Antibody substitutions against holo-[acyl-carrier-protein] synthase

This site asks a binder to satisfy charged and oily groups at close quarters. On a helix and nearby loops, lysines and a glutamate sit among hydrocarbon side chains and exposed backbone, and any polar group that gets covered needs a partner to replace the water it loses. The target is holo-[acyl-carrier-protein] synthase from the Patescibacteria group, possibly a single domain of it, and the binder is an antibody Fv.

Target sequence: MNKLKGVGIDIVDVSRFEKFNSKISDPFLKKVFFEKELGYCFSFKNPAPHLAGTFSAKEAVSKALGVKLFPFSEIEIRHGKDGEPVAFHKGKKISVNISITHTDTVAAAIAVA

Starting heavy and light chains: VH: EVQLQESGPSLVKPSQTLSLTCSVTGDSIENGDWSWIRKFPGNKLEYMGYIYDDDDTYYHPSLKSRISITRDTSKNQHYLQLSSVTTEDTATYYCANLDDFYWGEGTLVTVSA VL: DIVLTQSPATLSVTPGDSVSLSCRASQSGFFQIHWYQQKSHESPRLLIKYAYFRSSGIPSRFSGSGSGTDFTLSINSVETEDFGMYFCQQTGQTPSTFGGGTKLEIK

Predicted complex (target, then binder):
Amino acid sequence: MNKLKGVGIDIVDVSRFEKFNSKISDPFLKKVFFEKELGYCFSFKNPAPHLAGTFSAKEAVSKALGVKLFPFSEIEIRHGKDGEPVAFHKGKKISVNISITHTDTVAAAIAVA
Amino acid sequence: EVQLQESGPSLVKPSQTLSLTCSVTGDSIENGDWSWIRKFPGNKLEYMGYIYDDDDTYYHPSLKSRISITRDTSKNQHYLQLSSVTTEDTATYYCANLDDFYWGEGTLVTVSA
Amino acid sequence: DIVLTQSPATLSVTPGDSVSLSCRASQSGFFQIHWYQQKSHESPRLLIKYAYFRSSGIPSRFSGSGSGTDFTLSINSVETEDFGMYFCQQTGQTPSTFGGGTKLEIK
């Protein structure tokens, strides 16, 4: 019998990331995101919704795991070949299901452990 | 530390099949994109193909009829076979994981009568 | 396929000069650009990943910039160990592709 370990949800304003749209090397971004995450986000014309979505996913995964992993330093969000979000810790895939969505103004993510 | 090492013959005769082994230590090849790349004498690099999760493969169209990439996860090895070689297949062959920037040391294969 | 066009093909300089190497993608898309140095008989050495980030151990005289279809590797004050081949690579679009290279040589 498989038991759910937790559910995490996070929502964030896209506007918090709009000042970084041309600043991939900004010290704040490097503190919050892994290089691979920044590479993904800045491949889009408008990185801000994707930065917000990635931020929300890292927070959601941390909450789903009972805050056993710190979102910014220990959870990395990657994307599979179909674009699906996948969480990693120290190069190893974490068993959580993630969905990310955004509008022009809001990003949200849910994680189910 | 992840390390990739190519092995196989350095000399192959025209019309034969070139067979190379990539041995990986420090990471499992069960997941991820494990690729072969070659560099021709004129310094041109060519992406040949990959093997991915569940033995999903991609072969560059220019090689599709001649190339096979396989793996043995119990040995943590993946393999390149290139059939019907000609002198134009003389190159240095690399195995790599390009998403994590792991490269083998390369092995020069000369196709000569 | 995304075609990467590097220019110039050869760049002849004196140590101490500052240079810029160009990599132009045939189309925009969801891909990332990486820069490598390769010397004779060696594996490619990663310099810059994701257009901007220096790899571990790479001197600060190397930097990357660009977006969309136009990307640049800059070397401020070229040193004698910098001579060799430079390649750009895209990942994210299958197949991964490489530029034709720029040879940096001593004048």

All structures and outcomes here are computed from predicted models of the interface, and none is measured. Numbering runs sequentially along each chain, not by an antibody convention. Binder residues are marked heavy or light. Each design is built on and compared with the working design, the best so far, which is initially the starting Fv.

Problem 1. Heavy Tyr52, in CDR-H2, rests on target Lys81, and light Tyr50, in CDR-L2, covers target Glu35, Lys36 and Gly39. What happens with glutamine in place of heavy Tyr52 and arginine in place of light Tyr50? Solution. The design is a far poorer predicted binder and is dropped. It has no reliable pose. Losing aromatic surface may be the cause, but this design cannot separate the substitutions.

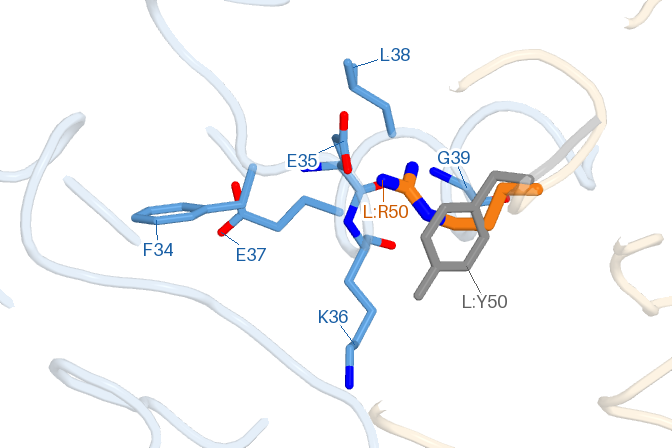
Arginine in place of light Tyr50, overlaid on the earlier pose near target Glu35, Lys36 and Gly39, with the old side chain gray, the new one orange and the target blue. Throughout, dashed lines are the polar contacts of just the one model drawn; the text follows the consensus of the predictions, so the two can differ.

Problem 2. Light Gly92, in CDR-L3, makes no steady contact. What does glutamine in its place do? Solution. It gives a better predicted binder, which becomes the working design. The glutamine lies against target Ser43 and hydrogen-bonds to its backbone, probably supplying reach that glycine lacks. Nearby, light Phe31 meets target Phe42 and light Gln32 bonds to the target Gly39 backbone, while light Phe30 leaves target Phe44.

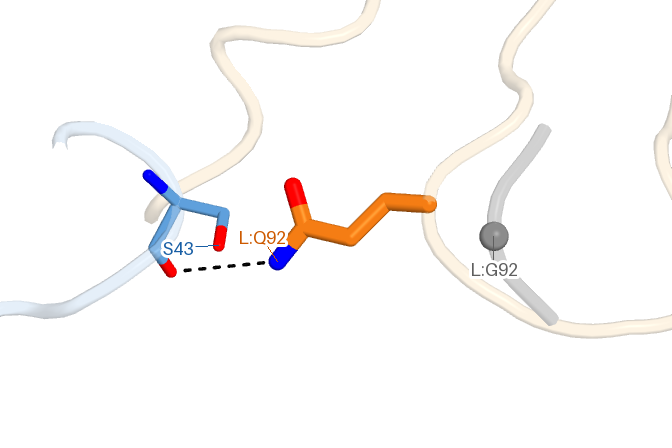
Glutamine in place of light Gly92, beside target Ser43.

Problem 3. Light Phe31, in CDR-L1, now leans on target Phe42. How does tyrosine fare in its place? Solution. This is a poorer predicted binder, so phenylalanine stays. The pose shifts: the tyrosine lies on target Gly39, Tyr40 and Ser43, and heavy Asp33, Tyr50 and Tyr52 all lose target Lys81. In this background, the new contacts apparently do not repay that loss.

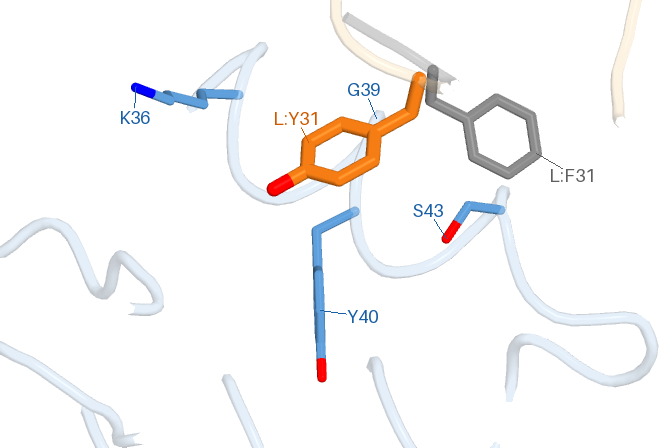
Tyrosine in place of light Phe31, with target Lys36, Gly39, Tyr40 and Ser43.

Problem 4. Light Tyr52, in CDR-L2, sits against target Ile24. What follows from leucine in its place? Solution. A far poorer predicted binder results and is set aside. No dependable pose emerges. Leucine is hydrophobic enough for an isoleucine partner, so the ring's breadth or its hydroxyl may be what counts.

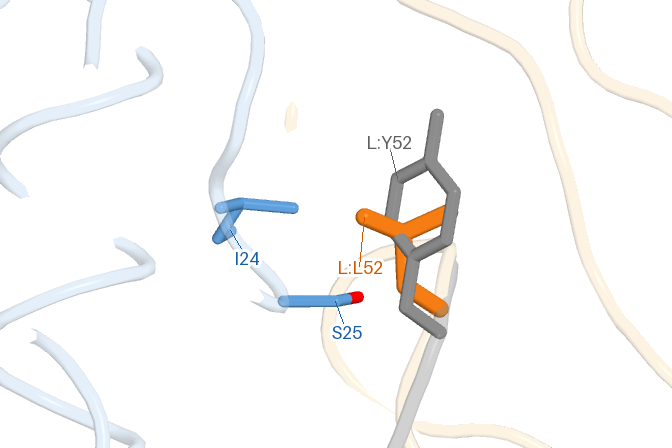
Leucine in place of light Tyr52, near target Ile24 and Ser25.

Problem 5. Heavy Asp56, in CDR-H2, grazes target Lys81, while light Phe53, in CDR-L2, nestles among target Ile24, Ser25, Lys30, Glu35 and Leu38. What does asparagine in place of each do? Solution. The pair makes a far poorer predicted binder and is discarded. The model cannot place it with confidence. A small amide seems ill suited to the phenylalanine's partly oily niche, though the lost heavy-chain charge may contribute.

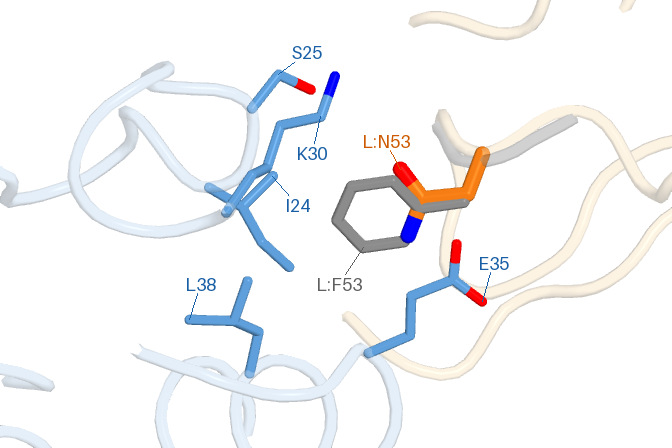
Asparagine in place of light Phe53, overlaid on the earlier pose by target Ile24, Ser25, Lys30, Glu35 and Leu38.

Problem 6. Heavy Tyr50, in CDR-H2, touches target Lys81, and heavy Asp100, in CDR-H3, forms a salt bridge with target Lys36. What about tryptophan in place of heavy Tyr50 and tyrosine in place of heavy Asp100? Solution. This design is a much poorer predicted binder and is not kept. Its pose is uncertain. Tyrosine cannot form the salt bridge and tryptophan may crowd its neighbours, so either could be responsible.

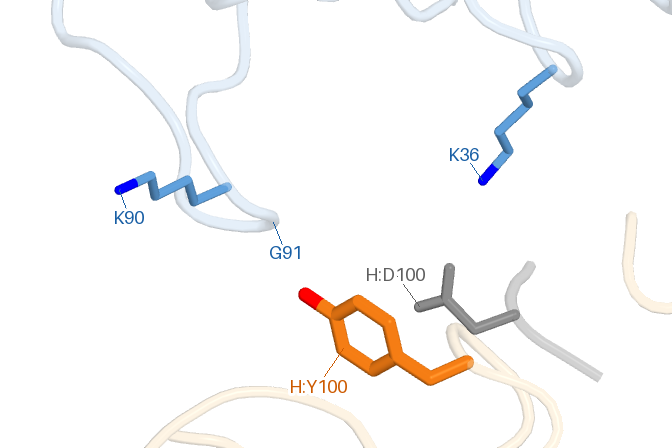
Tyrosine in place of heavy Asp100, with target Lys36, Lys90 and Gly91.

Problem 7. Heavy Asp99, in CDR-H3, has a backbone hydrogen bond with target Lys36, and light Phe30, in CDR-L1, has no steady partner. What comes of glutamate in place of heavy Asp99 and arginine in place of light Phe30? Solution. Together they yield a better predicted binder, the new working design. The glutamate keeps the hydrogen bond, and the arginine lies along target Ser43 and Phe44, while light Gln92 eases off Ser43. Arginine's long, flexible chain may suit this edge, but neither substitution is tested alone.

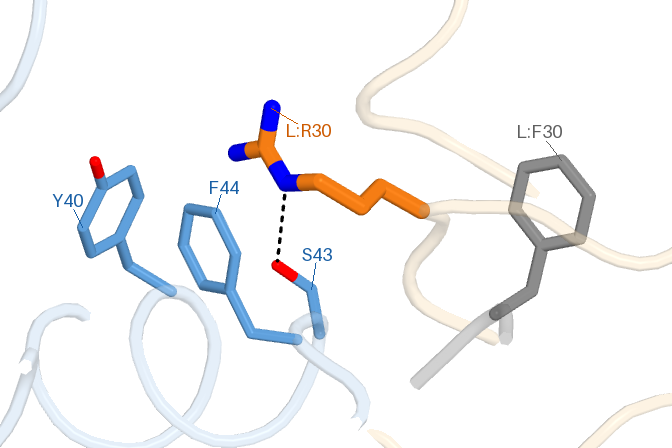
Arginine in place of light Phe30, with target Tyr40, Ser43 and Phe44.

Problem 8. Light Tyr50 spans target Glu35, Lys36 and Gly39. How does leucine do in its place? Solution. The result is a far poorer predicted binder, and tyrosine remains. Leucine touches Glu35 and Lys36 but misses Gly39. Glycine leaves the helix surface exposed, and a flat ring probably fits there better than a branched chain.

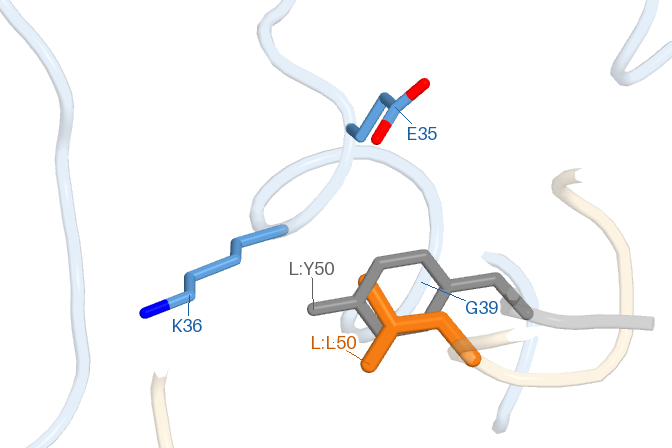
Leucine in place of light Tyr50, facing target Glu35, Lys36 and Gly39.

Problem 9. Light Phe53 contacts target Ile24, Lys30, Glu35 and Leu38. What is the effect of histidine in its place? Solution. It makes a much poorer predicted binder and is rejected. Histidine keeps Ile24 and Glu35 but loses Lys30 and Leu38. Light Tyr52 also leaves Ile24, while light Lys49 settles against Glu35. The smaller, more polar ring likely fills the niche less well.

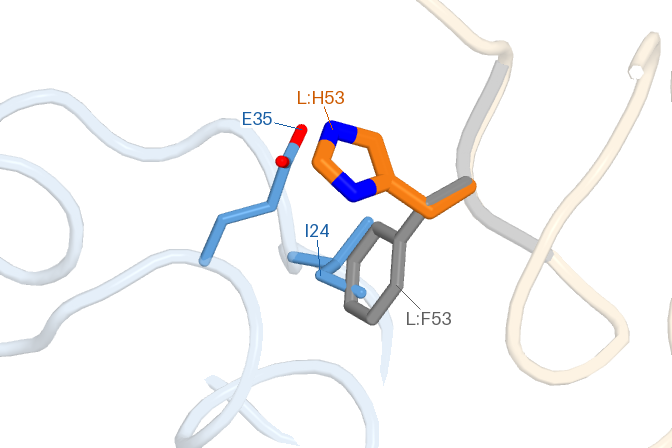
Histidine in place of light Phe53, with target Ile24 and Glu35.

Problem 10. Light Tyr50 still lies over target Glu35, Lys36 and Gly39. What does arginine in its place do as the sole substitution? Solution. The design is a far poorer predicted binder and is dropped. Like leucine, arginine reaches Glu35 and Lys36 but not Gly39. Light Phe53 loses target Leu38, although light Arg30 gains a hydrogen bond to the target Ser43 backbone. A positive charge near Glu35 seems no replacement for the ring, and this substitution could by itself account for design 1.

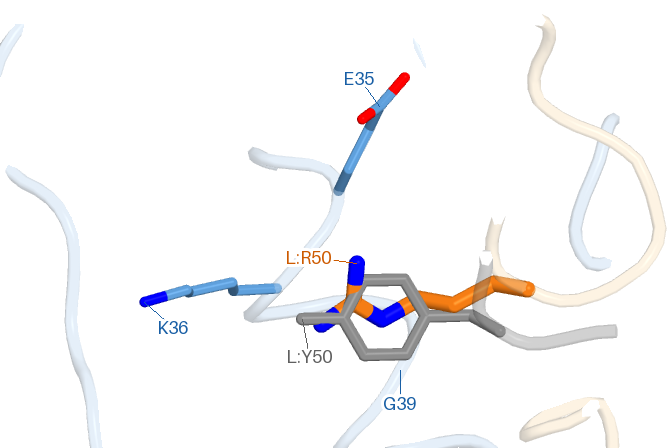
Arginine in place of light Tyr50, facing target Glu35, Lys36 and Gly39.

Problem 11. Heavy Tyr52 rests against target Lys81. What happens with asparagine in its place? Solution. This is about as good a predicted binder as the working design, which is retained. Asparagine only brushes the lysine, suggesting that this ring contributes little.

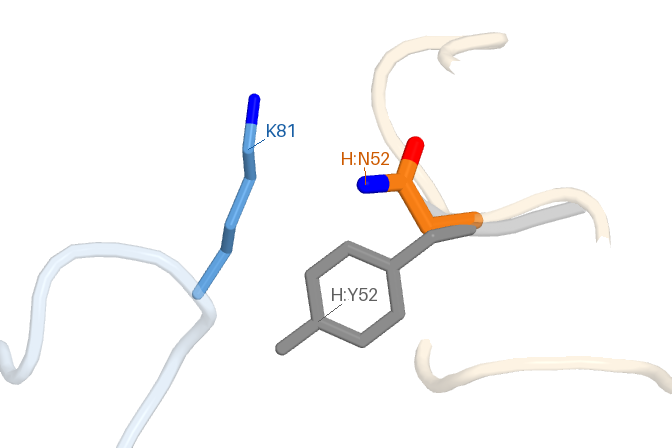
Asparagine in place of heavy Tyr52, near target Lys81.

Problem 12. Light Gln32, in CDR-L1, touches target Gly39 and hydrogen-bonds to its backbone, while light Gln92 skims target Tyr40 and Ser43. What follows from tyrosine in place of light Gln32 and threonine in place of light Gln92? Solution. A far poorer predicted binder emerges, so both glutamines stay. The tyrosine covers Gly39, Tyr40 and Ser43 without the hydrogen bond, and the threonine makes no lasting contact. Lost backbone bonding and shorter reach are both plausible causes.

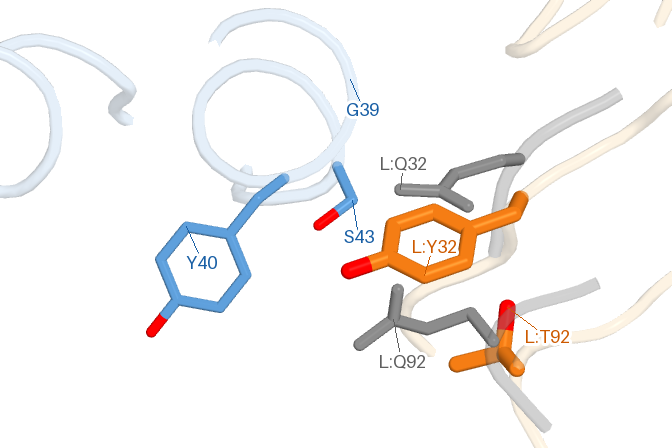
Tyrosine in place of light Gln32 and threonine in place of light Gln92, with target Gly39, Tyr40 and Ser43.

Problem 13. Heavy Tyr50 lies against target Lys81, and light Gln32 bonds to the target Gly39 backbone. How do phenylalanine in place of heavy Tyr50 and glutamate in place of light Gln32 fare? Solution. They give a much poorer predicted binder and are not carried forward. The phenylalanine loses Lys81, whose salt bridging passes from heavy Asp33 to heavy Asp54 and Asp56. The glutamate touches target Ser43 instead of Gly39. A carboxylate cannot donate a hydrogen bond to a backbone carbonyl, which may explain part of the decline.

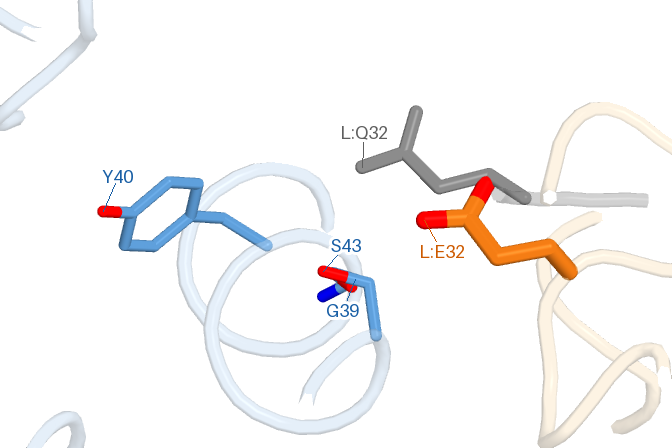
Glutamate in place of light Gln32, with target Gly39, Tyr40 and Ser43.

Problem 14. In the current working design, light Phe31 only grazes target Ser43. What does tyrosine in its place do here? Solution. It produces a better predicted binder and joins the working design. The tyrosine sits against target Ser22, Ile24 and Phe42 and hydrogen-bonds to the Ser22 backbone, presumably through its hydroxyl. The same substitution fared worse in design 3, before light Arg30 and heavy Glu99 were present. One or both may let the ring settle in this new location.

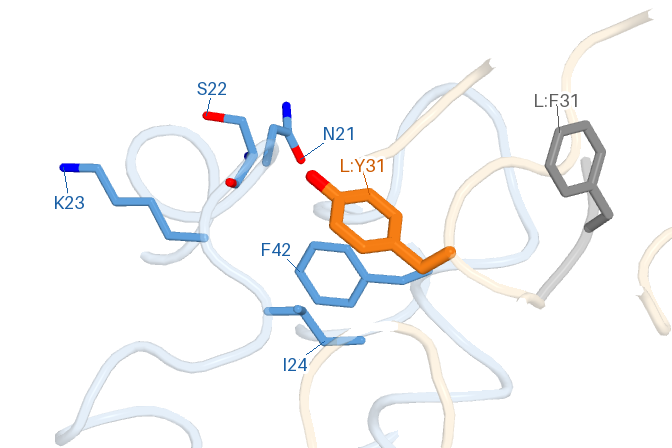
Tyrosine in place of light Phe31, with target Ser22, Ile24 and Phe42.

Problem 15. Light Tyr31 engages target Ser22, Ile24 and Phe42, and light Phe53 meets target Ile24, Ser25, Lys30, Glu35 and Leu38. What about glutamate in place of light Tyr31 and methionine in place of light Phe53? Solution. The combination is a far poorer predicted binder and is set aside. Glutamate loses the Ser22 hydrogen bond and scarcely reaches Ser22 or Phe42. Methionine holds Ile24, Glu35 and Leu38 but loses Ser25 and Lys30. Thinner coverage around Ile24 is a likely cause, though each substitution's share is unknown.

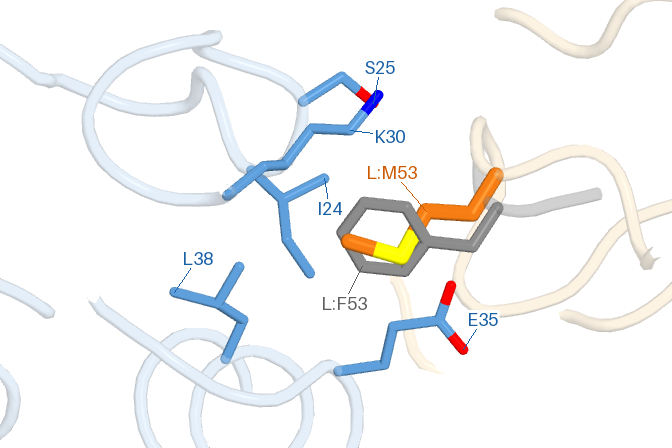
Methionine in place of light Phe53, with target Ile24, Ser25, Lys30, Glu35 and Leu38.

Problem 16. Heavy Glu99 now just brushes target Lys36, and light Arg30 runs along target Ser43, Phe44 and Lys45. What comes of tyrosine in place of heavy Glu99 and tryptophan in place of light Arg30? Solution. This design is a much poorer predicted binder and is discarded. The tyrosine makes a backbone hydrogen bond with Lys36, but the tryptophan only skims target Phe42 and Ser43. The rigid ring may follow this loop poorly, and removing an acid near Lys36 may also cost something.

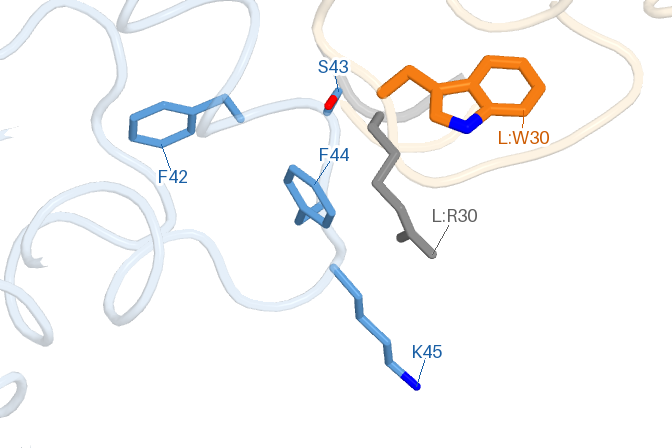
Tryptophan in place of light Arg30, with target Phe42, Ser43, Phe44 and Lys45.

Problem 17. Light Tyr50 now rests on target Gly39. What is the effect of glutamine in its place? Solution. It gives a far poorer predicted binder, and the working design stands. Glutamine still touches Gly39, and light Gln92 settles onto target Ser43, so the contacts do not explain the drop. Taken with leucine and arginine, it suggests that tyrosine's broad ring matters beyond simply reaching Gly39.

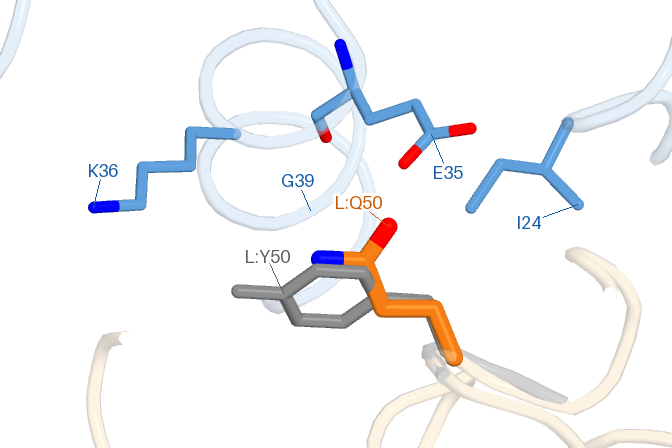
Glutamine in place of light Tyr50, with target Ile24, Glu35, Lys36 and Gly39.

The best overall is design 14, a far better predicted binder than the start, with a confidently modelled interface. It carries heavy Glu99 and light Arg30, Tyr31 and Gln92.

Final heavy and light chains: VH: EVQLQESGPSLVKPSQTLSLTCSVTGDSIENGDWSWIRKFPGNKLEYMGYIYDDDDTYYHPSLKSRISITRDTSKNQHYLQLSSVTTEDTATYYCANLEDFYWGEGTLVTVSA VL: DIVLTQSPATLSVTPGDSVSLSCRASQSGRYQIHWYQQKSHESPRLLIKYAYFRSSGIPSRFSGSGSGTDFTLSINSVETEDFGMYFCQQTQQTPSTFGGGTKLEIK

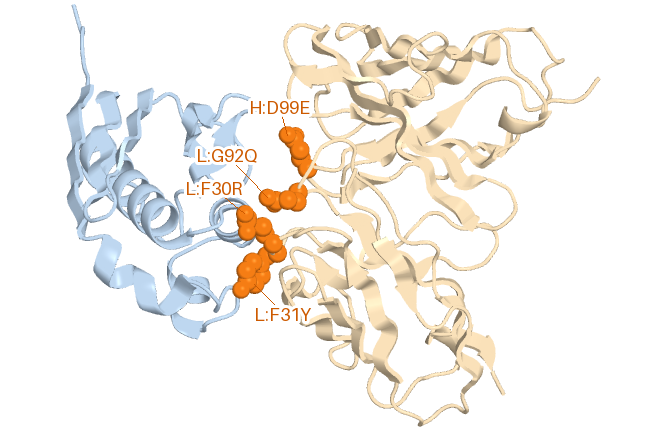
The whole final complex, with the target pale blue, the binder pale orange and the side chains that differ from the start as orange spheres.

The predictions favor aromatic rings in CDR-L2: light Tyr50 over target Gly39, light Tyr52 against target Ile24 and Ser25, and light Phe53 between target Ile24 and Leu38. They also favor neutral side chains that hydrogen-bond to target backbone, with light Gln32 at Gly39, light Gln92 at Ser43 and light Tyr31 at Ser22. That tyrosine helps only in the background containing heavy Glu99 and light Arg30, whose long side chain follows target Ser43 to Lys45.

Salt bridges persist from start to finish between heavy Asp33 and target Lys81, heavy Asp100 and target Lys36, and framework light Lys49 and target Glu35, though none is tested alone. Heavy Tyr50 and Tyr52 flank target Lys81, and the latter tolerates asparagine. The clearest thing to avoid, by these predictions, is trading a CDR-L2 ring for an aliphatic or more polar side chain. On the weaker evidence of paired substitutions, they also disfavor acids at light 31 and 32 and bulky rings at light 30 and 32 or heavy 99 and 100.